The starting design was a 65-residue helical minibinder that lay against its target, a glycosyl transferase family 8 C-terminal domain-containing protein from Bacillota, mainly through its first two helices. All structures were predicted, and effects on binding were computed from their interfaces rather than measured.

Target sequence: MNTKPMIPIFFTIDEGYAPWLSVALISLKENASKEYRYEVHVVYHDMSANTIIKLSEIADDDFSISFEEMPQTLDQLHDFAGNNYLRADYFTLTIFIRLFLADMFPQYDKAIYLDSDICVPGDISKMYTIDLKDNYLGVVNDYSIANIPELNHYVKDAIGVDKDHYFNSGILLMNFKKIRERELAKRFLDLMIKYHFDTIAPDQDYLNALCKDKVVYLDPTWDSMPCDLDEFENPQIIHYNLFDKPWCYDNVKYEKYFWDVAKRSGFYDEIVQYKKNYSDAQKKKDQESLALLVTRGNEIPDQEVTMRKIFESGQEERL

Starting binder sequence: MDELEKLYDEAMDKALEAIREGKNPEKATKLMEIMQEIQKIKDDPEFEESKEEFIRFFKKELKEL

A model of the two together, with the target as the first chain:
Amino acid sequence: MNTKPMIPIFFTIDEGYAPWLSVALISLKENASKEYRYEVHVVYHDMSANTIIKLSEIADDDFSISFEEMPQTLDQLHDFAGNNYLRADYFTLTIFIRLFLADMFPQYDKAIYLDSDICVPGDISKMYTIDLKDNYLGVVNDYSIANIPELNHYVKDAIGVDKDHYFNSGILLMNFKKIRERELAKRFLDLMIKYHFDTIAPDQDYLNALCKDKVVYLDPTWDSMPCDLDEFENPQIIHYNLFDKPWCYDNVKYEKYFWDVAKRSGFYDEIVQYKKNYSDAQKKKDQESLALLVTRGNEIPDQEVTMRKIFESGQEERL
Amino acid sequence: MDELEKLYDEAMDKALEAIREGKNPEKATKLMEIMQEIQKIKDDPEFEESKEEFIRFFKKELKEL
């Protein structure tokens, strides 16, 4: 029996993200302190057995990788007559699964959640050991959108969070015990059903609104994003947020960290081929998608019902 | 607590259990749809006359889930 203290780590993916996850897993394992053992849970939807086998080969005695199949995703909700009440934004349960992890894994009191589009040159055990006290989460501000005025308007006036405290949901140190005690998942489900808020970043926006003022802000190097800021000299987690990813574009900040690890991945040839095939049409679609986010950032604050209005009026209480 | 609020809470607790267990996503979907329908009719004067019929219907549906 391995007697080292244990760190639980969660990823959520589908088949299309497996190549990037391989880089995340390799870098995570290589740089992690040997004083700990790691229990990595990959919560997945629609992934082939062959891909699971390839990812499992990264594991060793101190770095276990298990795969938990996610429930079938919820595409839409219907009324009794079967009418579709879709809002502008489309949700699946897969997007929100990180909000349920504390309830799904009651054996853990503290865990780390990570998006799969990352590279981890730092020692993840140093993130895990940060004391959350009575806060729900350890987070980093979302610097990738901080200098976009329309998105700052959205964050302030639709979500109700100051732009300097709007955190990214892709890198989370999670106080599972406190999250269960305060019933985050139940509160989220209740709000989603009652209000159907339009959101730009669905899970991130609910977490920011519900957990406002009850988070620990971590050193920014724990969520080092390609953006207009200069590269950190000592990034601990690099998060290729939004569209500027090294497997899609040239000259992405922090791309050397990704490629140095990718060369040792069983998915390397697939990653190289994916980049070669990333068309000008897809790059144009990425630009259009960013423009759409800006447009929605200006529209959503004007809606009659927003997260900001519901919480500031006292109609609902934060977590 | 009025009867519709009780049924909403029951549906929500069952939906959370279904999500936690991960075995029957269709059950979770149905439970969330019941929550949504209860929320729609709860405060809408259009449904006031039918309210007791809806309560009996939701009680039956929740027993089967």

On binder helix 1, Y8, M12, D13 and L16 followed the target helix spanning A185 to K194, while L16 and I19 met target F100. Helix 2 touched the same target helix, H196 and the stretch from P71 to F80, and helix 3 also reached F80. Throughout, residues numbered above 65 belong to the target.

The first design combined D13→Q and R20→N on helix 1 and was predicted to diminish binding sharply. D13 had formed a salt bridge with target K186, and R20 had rested against D103. No reliable pose emerged, possibly because both neutral amides gave up a charge complementary to the nearby target residue.

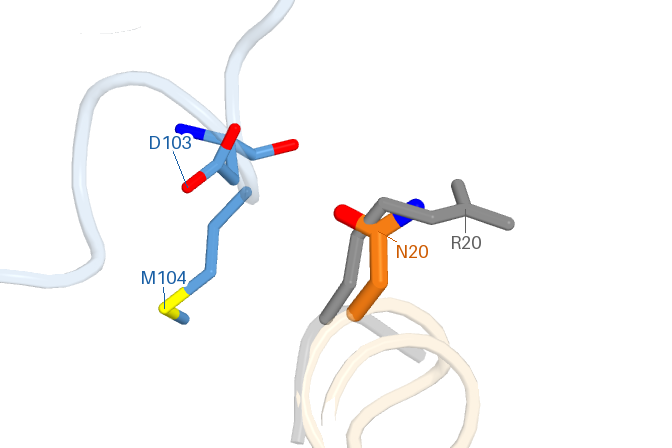
R20→N is overlaid on the earlier pose near target D103 and M104, with the old side chain gray, the new one orange and target residues blue. Each close-up shows one of several predicted models, with close polar atoms joined by dashes; the discussion ignores those that don't recur across predictions.

With L16→W and Q36→E, the modelled interface improved. On helix 1, W16 kept the leucine's contacts with target F100, A185 and K186 and exchanged L189 for D103. On helix 2, E36 retained a hydrogen bond to H196, lost one to the H78 backbone and packed against F80 and H196. The binder shifted, bringing I19 onto L189 and into a backbone hydrogen bond with T73, and M32 onto F80, while R20 left D103 and M35 left L189. The broad indole may have covered its patch better, although neither change was tested alone. Both were carried forward.

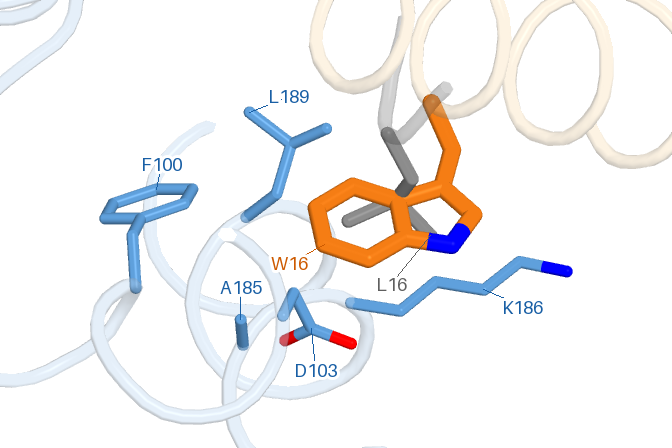
L16→W is shown among target F100, D103, A185, K186 and L189.

Introducing I19→Q and G22→A made the modelled interface deteriorate severely, leaving the binder's placement uncertain. I19 had packed against target F100 and L189, a nonpolar surface probably ill suited to glutamine. G22 had only grazed P71 and T73, but alanine could have strained its loop.

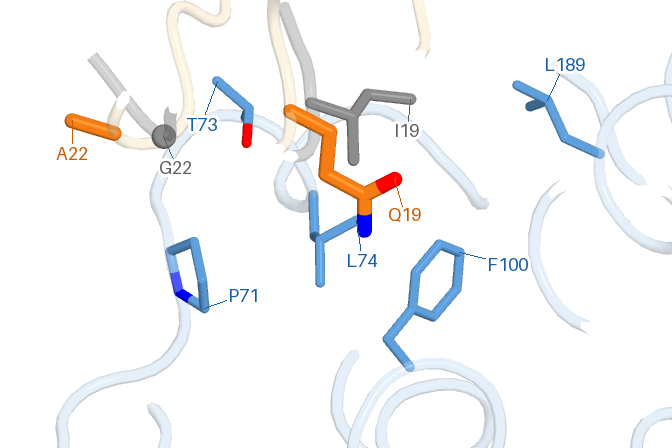
I19→Q and G22→A are overlaid on the earlier pose beside target P71, T73, L74, F100 and L189.

K23→L with M32→F was predicted to diminish binding greatly. Loop position 23 brushed target T73 with either side chain. On helix 2, F32 added L77 to the methionine's contacts with F80, L189 and I193. Elsewhere, M12 gained L189 and T29 a hydrogen bond to Q76, but Y8 lost its hydrogen bond to the D190 backbone, I19 left L189 and E36 stopped packing against H196. The rigid ring may have displaced its neighbours.

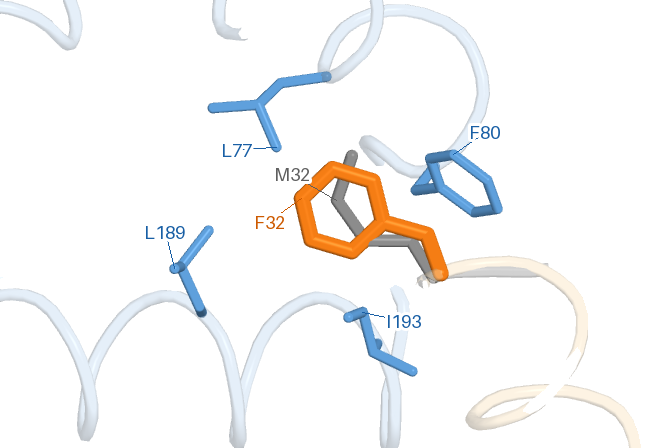
M32→F is shown with target L77, F80, L189 and I193.

When M12→S was paired with A28→V, the modelled interface deteriorated. M12 had packed against target K186 and D190, whereas serine offered only a hydrogen bond to D190. Position 28 on helix 2 touched T73 either way, so lost packing at position 12 seemed the likelier cause.

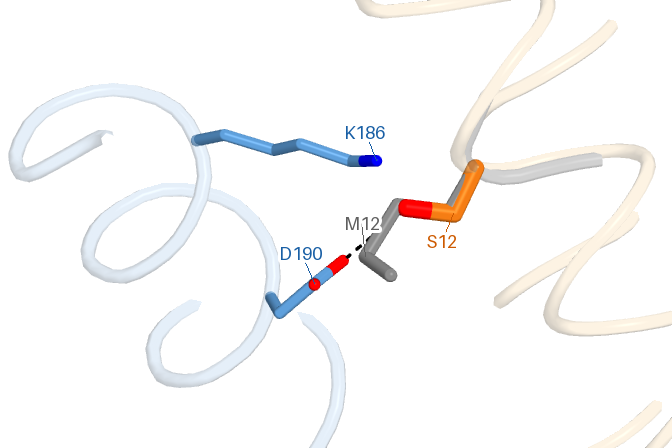
M12→S is shown beside target K186 and D190.

The helix 2 changes E33→D and E36→F were predicted to diminish binding. D33 stayed against target F80, and F36 still met F80 and H196, but the hydrogen bond to H196 disappeared, as did the contact between I19 and L189. Aromatic packing apparently did not replace the polar interaction.

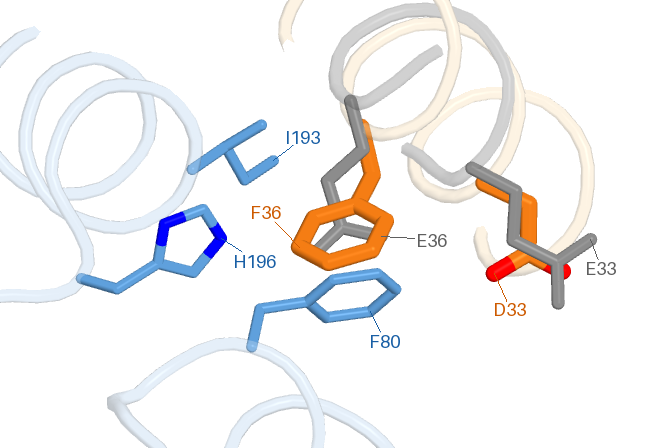
E36→F and E33→D are shown with target F80, I193 and H196.

A design carrying A18→V and Q39→M was predicted to boost binding and became the best design so far. Position 18 on helix 1 remained at the fringe of target T73, and position 39 on helix 2 stayed against K194. Methionine may have suited the lysine's hydrocarbon stem better, but the contacts explained little: M12 gained L189 while M32 lost it. Both changes were kept alongside W16 and E36.

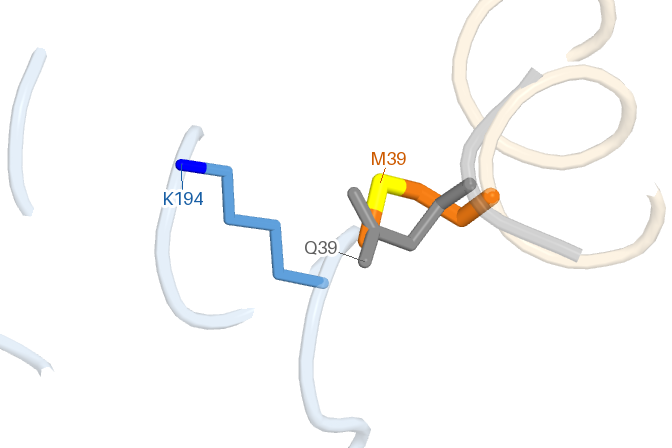
Q39→M is shown next to target K194.

After M12→Y and K23→L, the modelled interface deteriorated markedly, and no dependable pose was found. M12 had fitted against target K186, L189 and D190, where a stiff, bulky tyrosine may have lacked room. K23 had scarcely reached T73, yet its replacement had also featured in an earlier large decline and could not be assumed harmless.

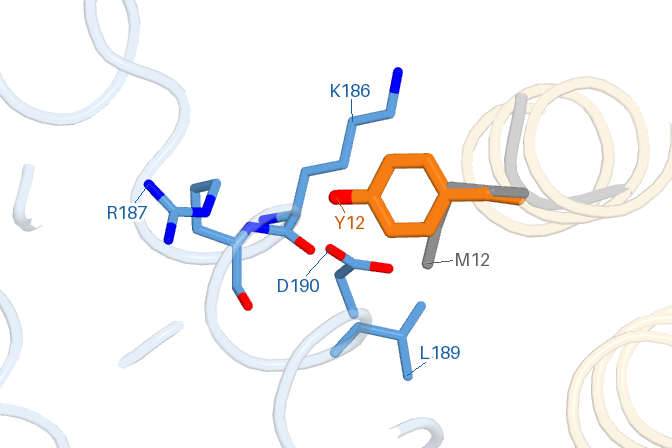
M12→Y is overlaid on the earlier pose near target K186, R187, L189 and D190.

Together, P25→L and M32→V on helix 2 were predicted to diminish binding substantially. Position 25 moved from target Q72 to Q76, while V32 kept F80 and I193. The losses lay elsewhere: I19 parted from F100, A28 from T73 and E33 from F80. Removing the proline or shortening the methionine may have altered how the helices sat.

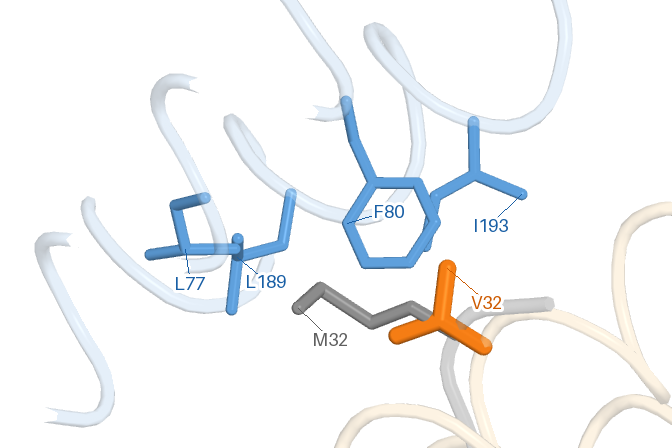
M32→V is shown among target L77, F80, L189 and I193.

The pair W16→V and M35→V caused a steep deterioration of the modelled interface, with no trustworthy placement. W16 had spanned target F100, D103, A185 and K186, and M35 on helix 2 had touched I193. Valine is hydrophobic but short and less favourable in helices, so it probably could not maintain that coverage.

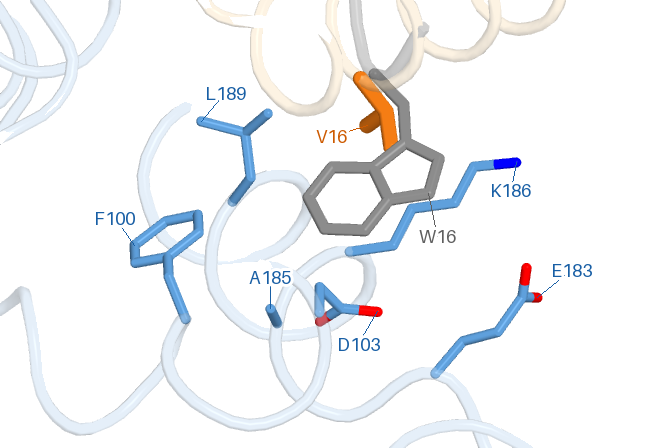
W16→V is overlaid on the earlier pose among target F100, D103, E183, A185, K186 and L189.

Combining M12→S with M32→F was predicted to diminish binding relative to the best design so far. S12 traded packing against target K186, L189 and D190 for a hydrogen bond to D190. F32 kept F80 and I193 and added L77, and I19 gained packing against T73. As in the earlier designs with either change, new contacts brought no net benefit.

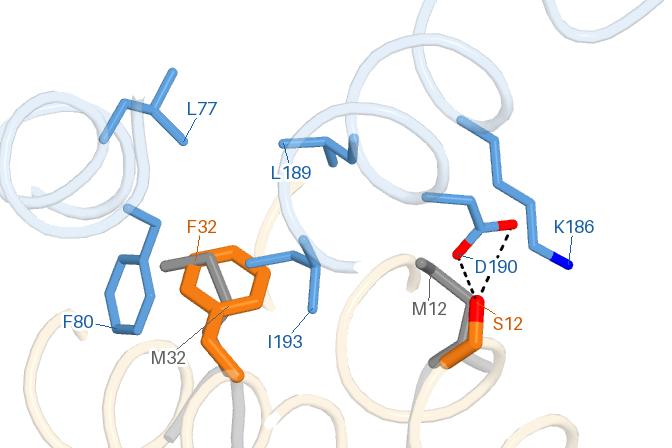
M32→F and M12→S are shown with target L77, F80, K186, L189, D190 and I193.

With E33→I and E36→L, the modelled interface deteriorated drastically and the pose became unreliable. Both glutamates had lain against target F80, and E36 had also touched I193 and hydrogen-bonded to H196. Leucine, like phenylalanine, could not supply that bond, consistent with a preference for a polar tip at position 36.

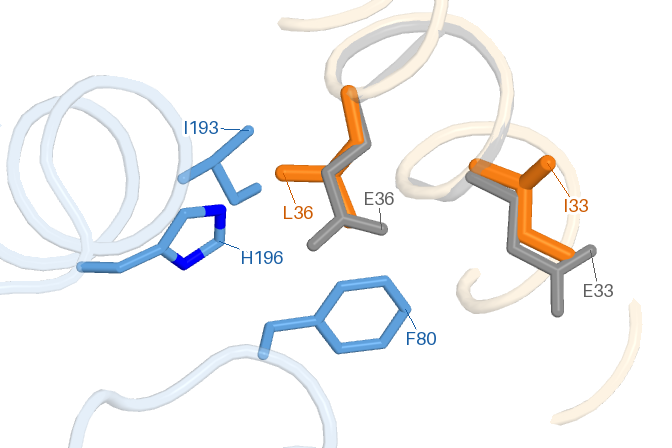
E36→L and E33→I are overlaid on the earlier pose beside target F80, I193 and H196.

D13→E and I19→S were predicted to diminish binding strongly, and the binder could not be placed with confidence. Glutamate preserved the charge, though its extra length may have disturbed the salt bridge to target K186. Serine, like glutamine before it, removed the hydrophobic side chain facing F100 and L189, arguably the greater loss.

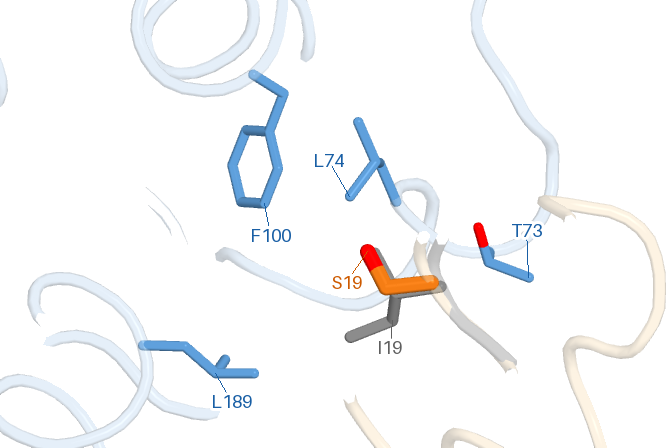
I19→S is overlaid on the earlier pose near target T73, L74, F100 and L189.

In the design with Y8→T and E36→D, the modelled interface deteriorated heavily, yielding no credible pose. Y8 had hydrogen-bonded to target D190 while lying against I193 and K194, and E36 had bonded to H196. The replacements kept a hydroxyl and a carboxylate, respectively, but were perhaps too short to reach these partners.

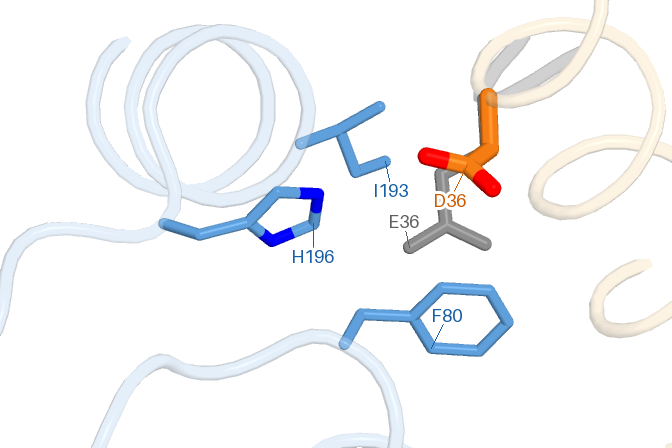
E36→D is overlaid on the earlier pose with target F80, I193 and H196.

Y8→E with V18→Y was predicted to diminish binding by a wide margin, again without a reliable pose. Glutamate removed the ring that had covered target I193 and K194 and may have repelled D190. V18 had hardly touched T73, so its contacts said little about the effect of tyrosine there.

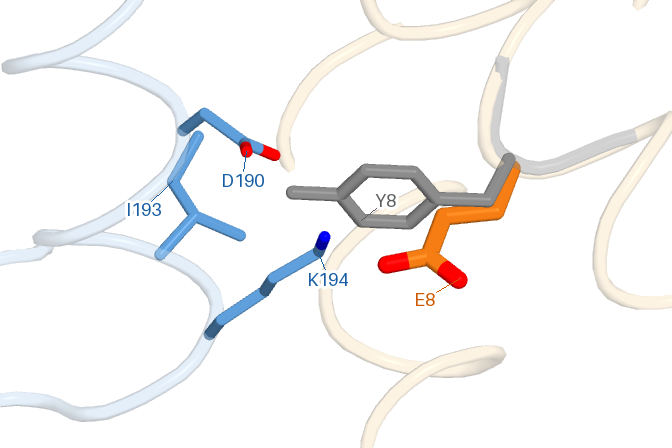
Y8→E is overlaid on the earlier pose beside target D190, I193 and K194.

The best design overall carried L16→W, A18→V, Q36→E and Q39→M. Its interface was modelled with confidence and was greatly improved over the start.

Final binder sequence: MDELEKLYDEAMDKAWEVIREGKNPEKATKLMEIMEEIMKIKDDPEFEESKEEFIRFFKKELKEL

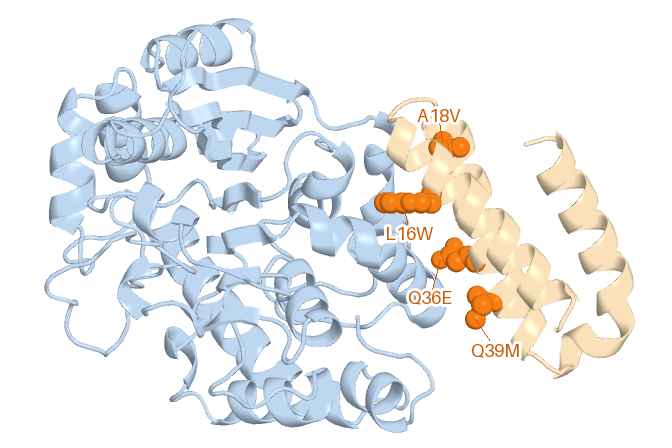
The whole final complex is shown with the target pale blue, the binder pale orange and side chains that differ from the start as orange spheres.

Because changes came in pairs, preferences at single positions remained inferences. On binder helix 1, the predictions favoured tyrosine at 8 against target D190, I193 and K194, a flexible methionine at 12, aspartate at 13 opposite K186, a broad aromatic at 16 and a hydrophobic residue at 19 against F100 and L189. On helix 2, they favoured methionines at 32, 35 and 39 along target F80, I193 and K194, and a long hydrogen-bonding side chain such as glutamate at 36 for H196. They disfavoured designs that shortened these side chains, put rings at 12 or 32, made 19 polar or made 36 nonpolar.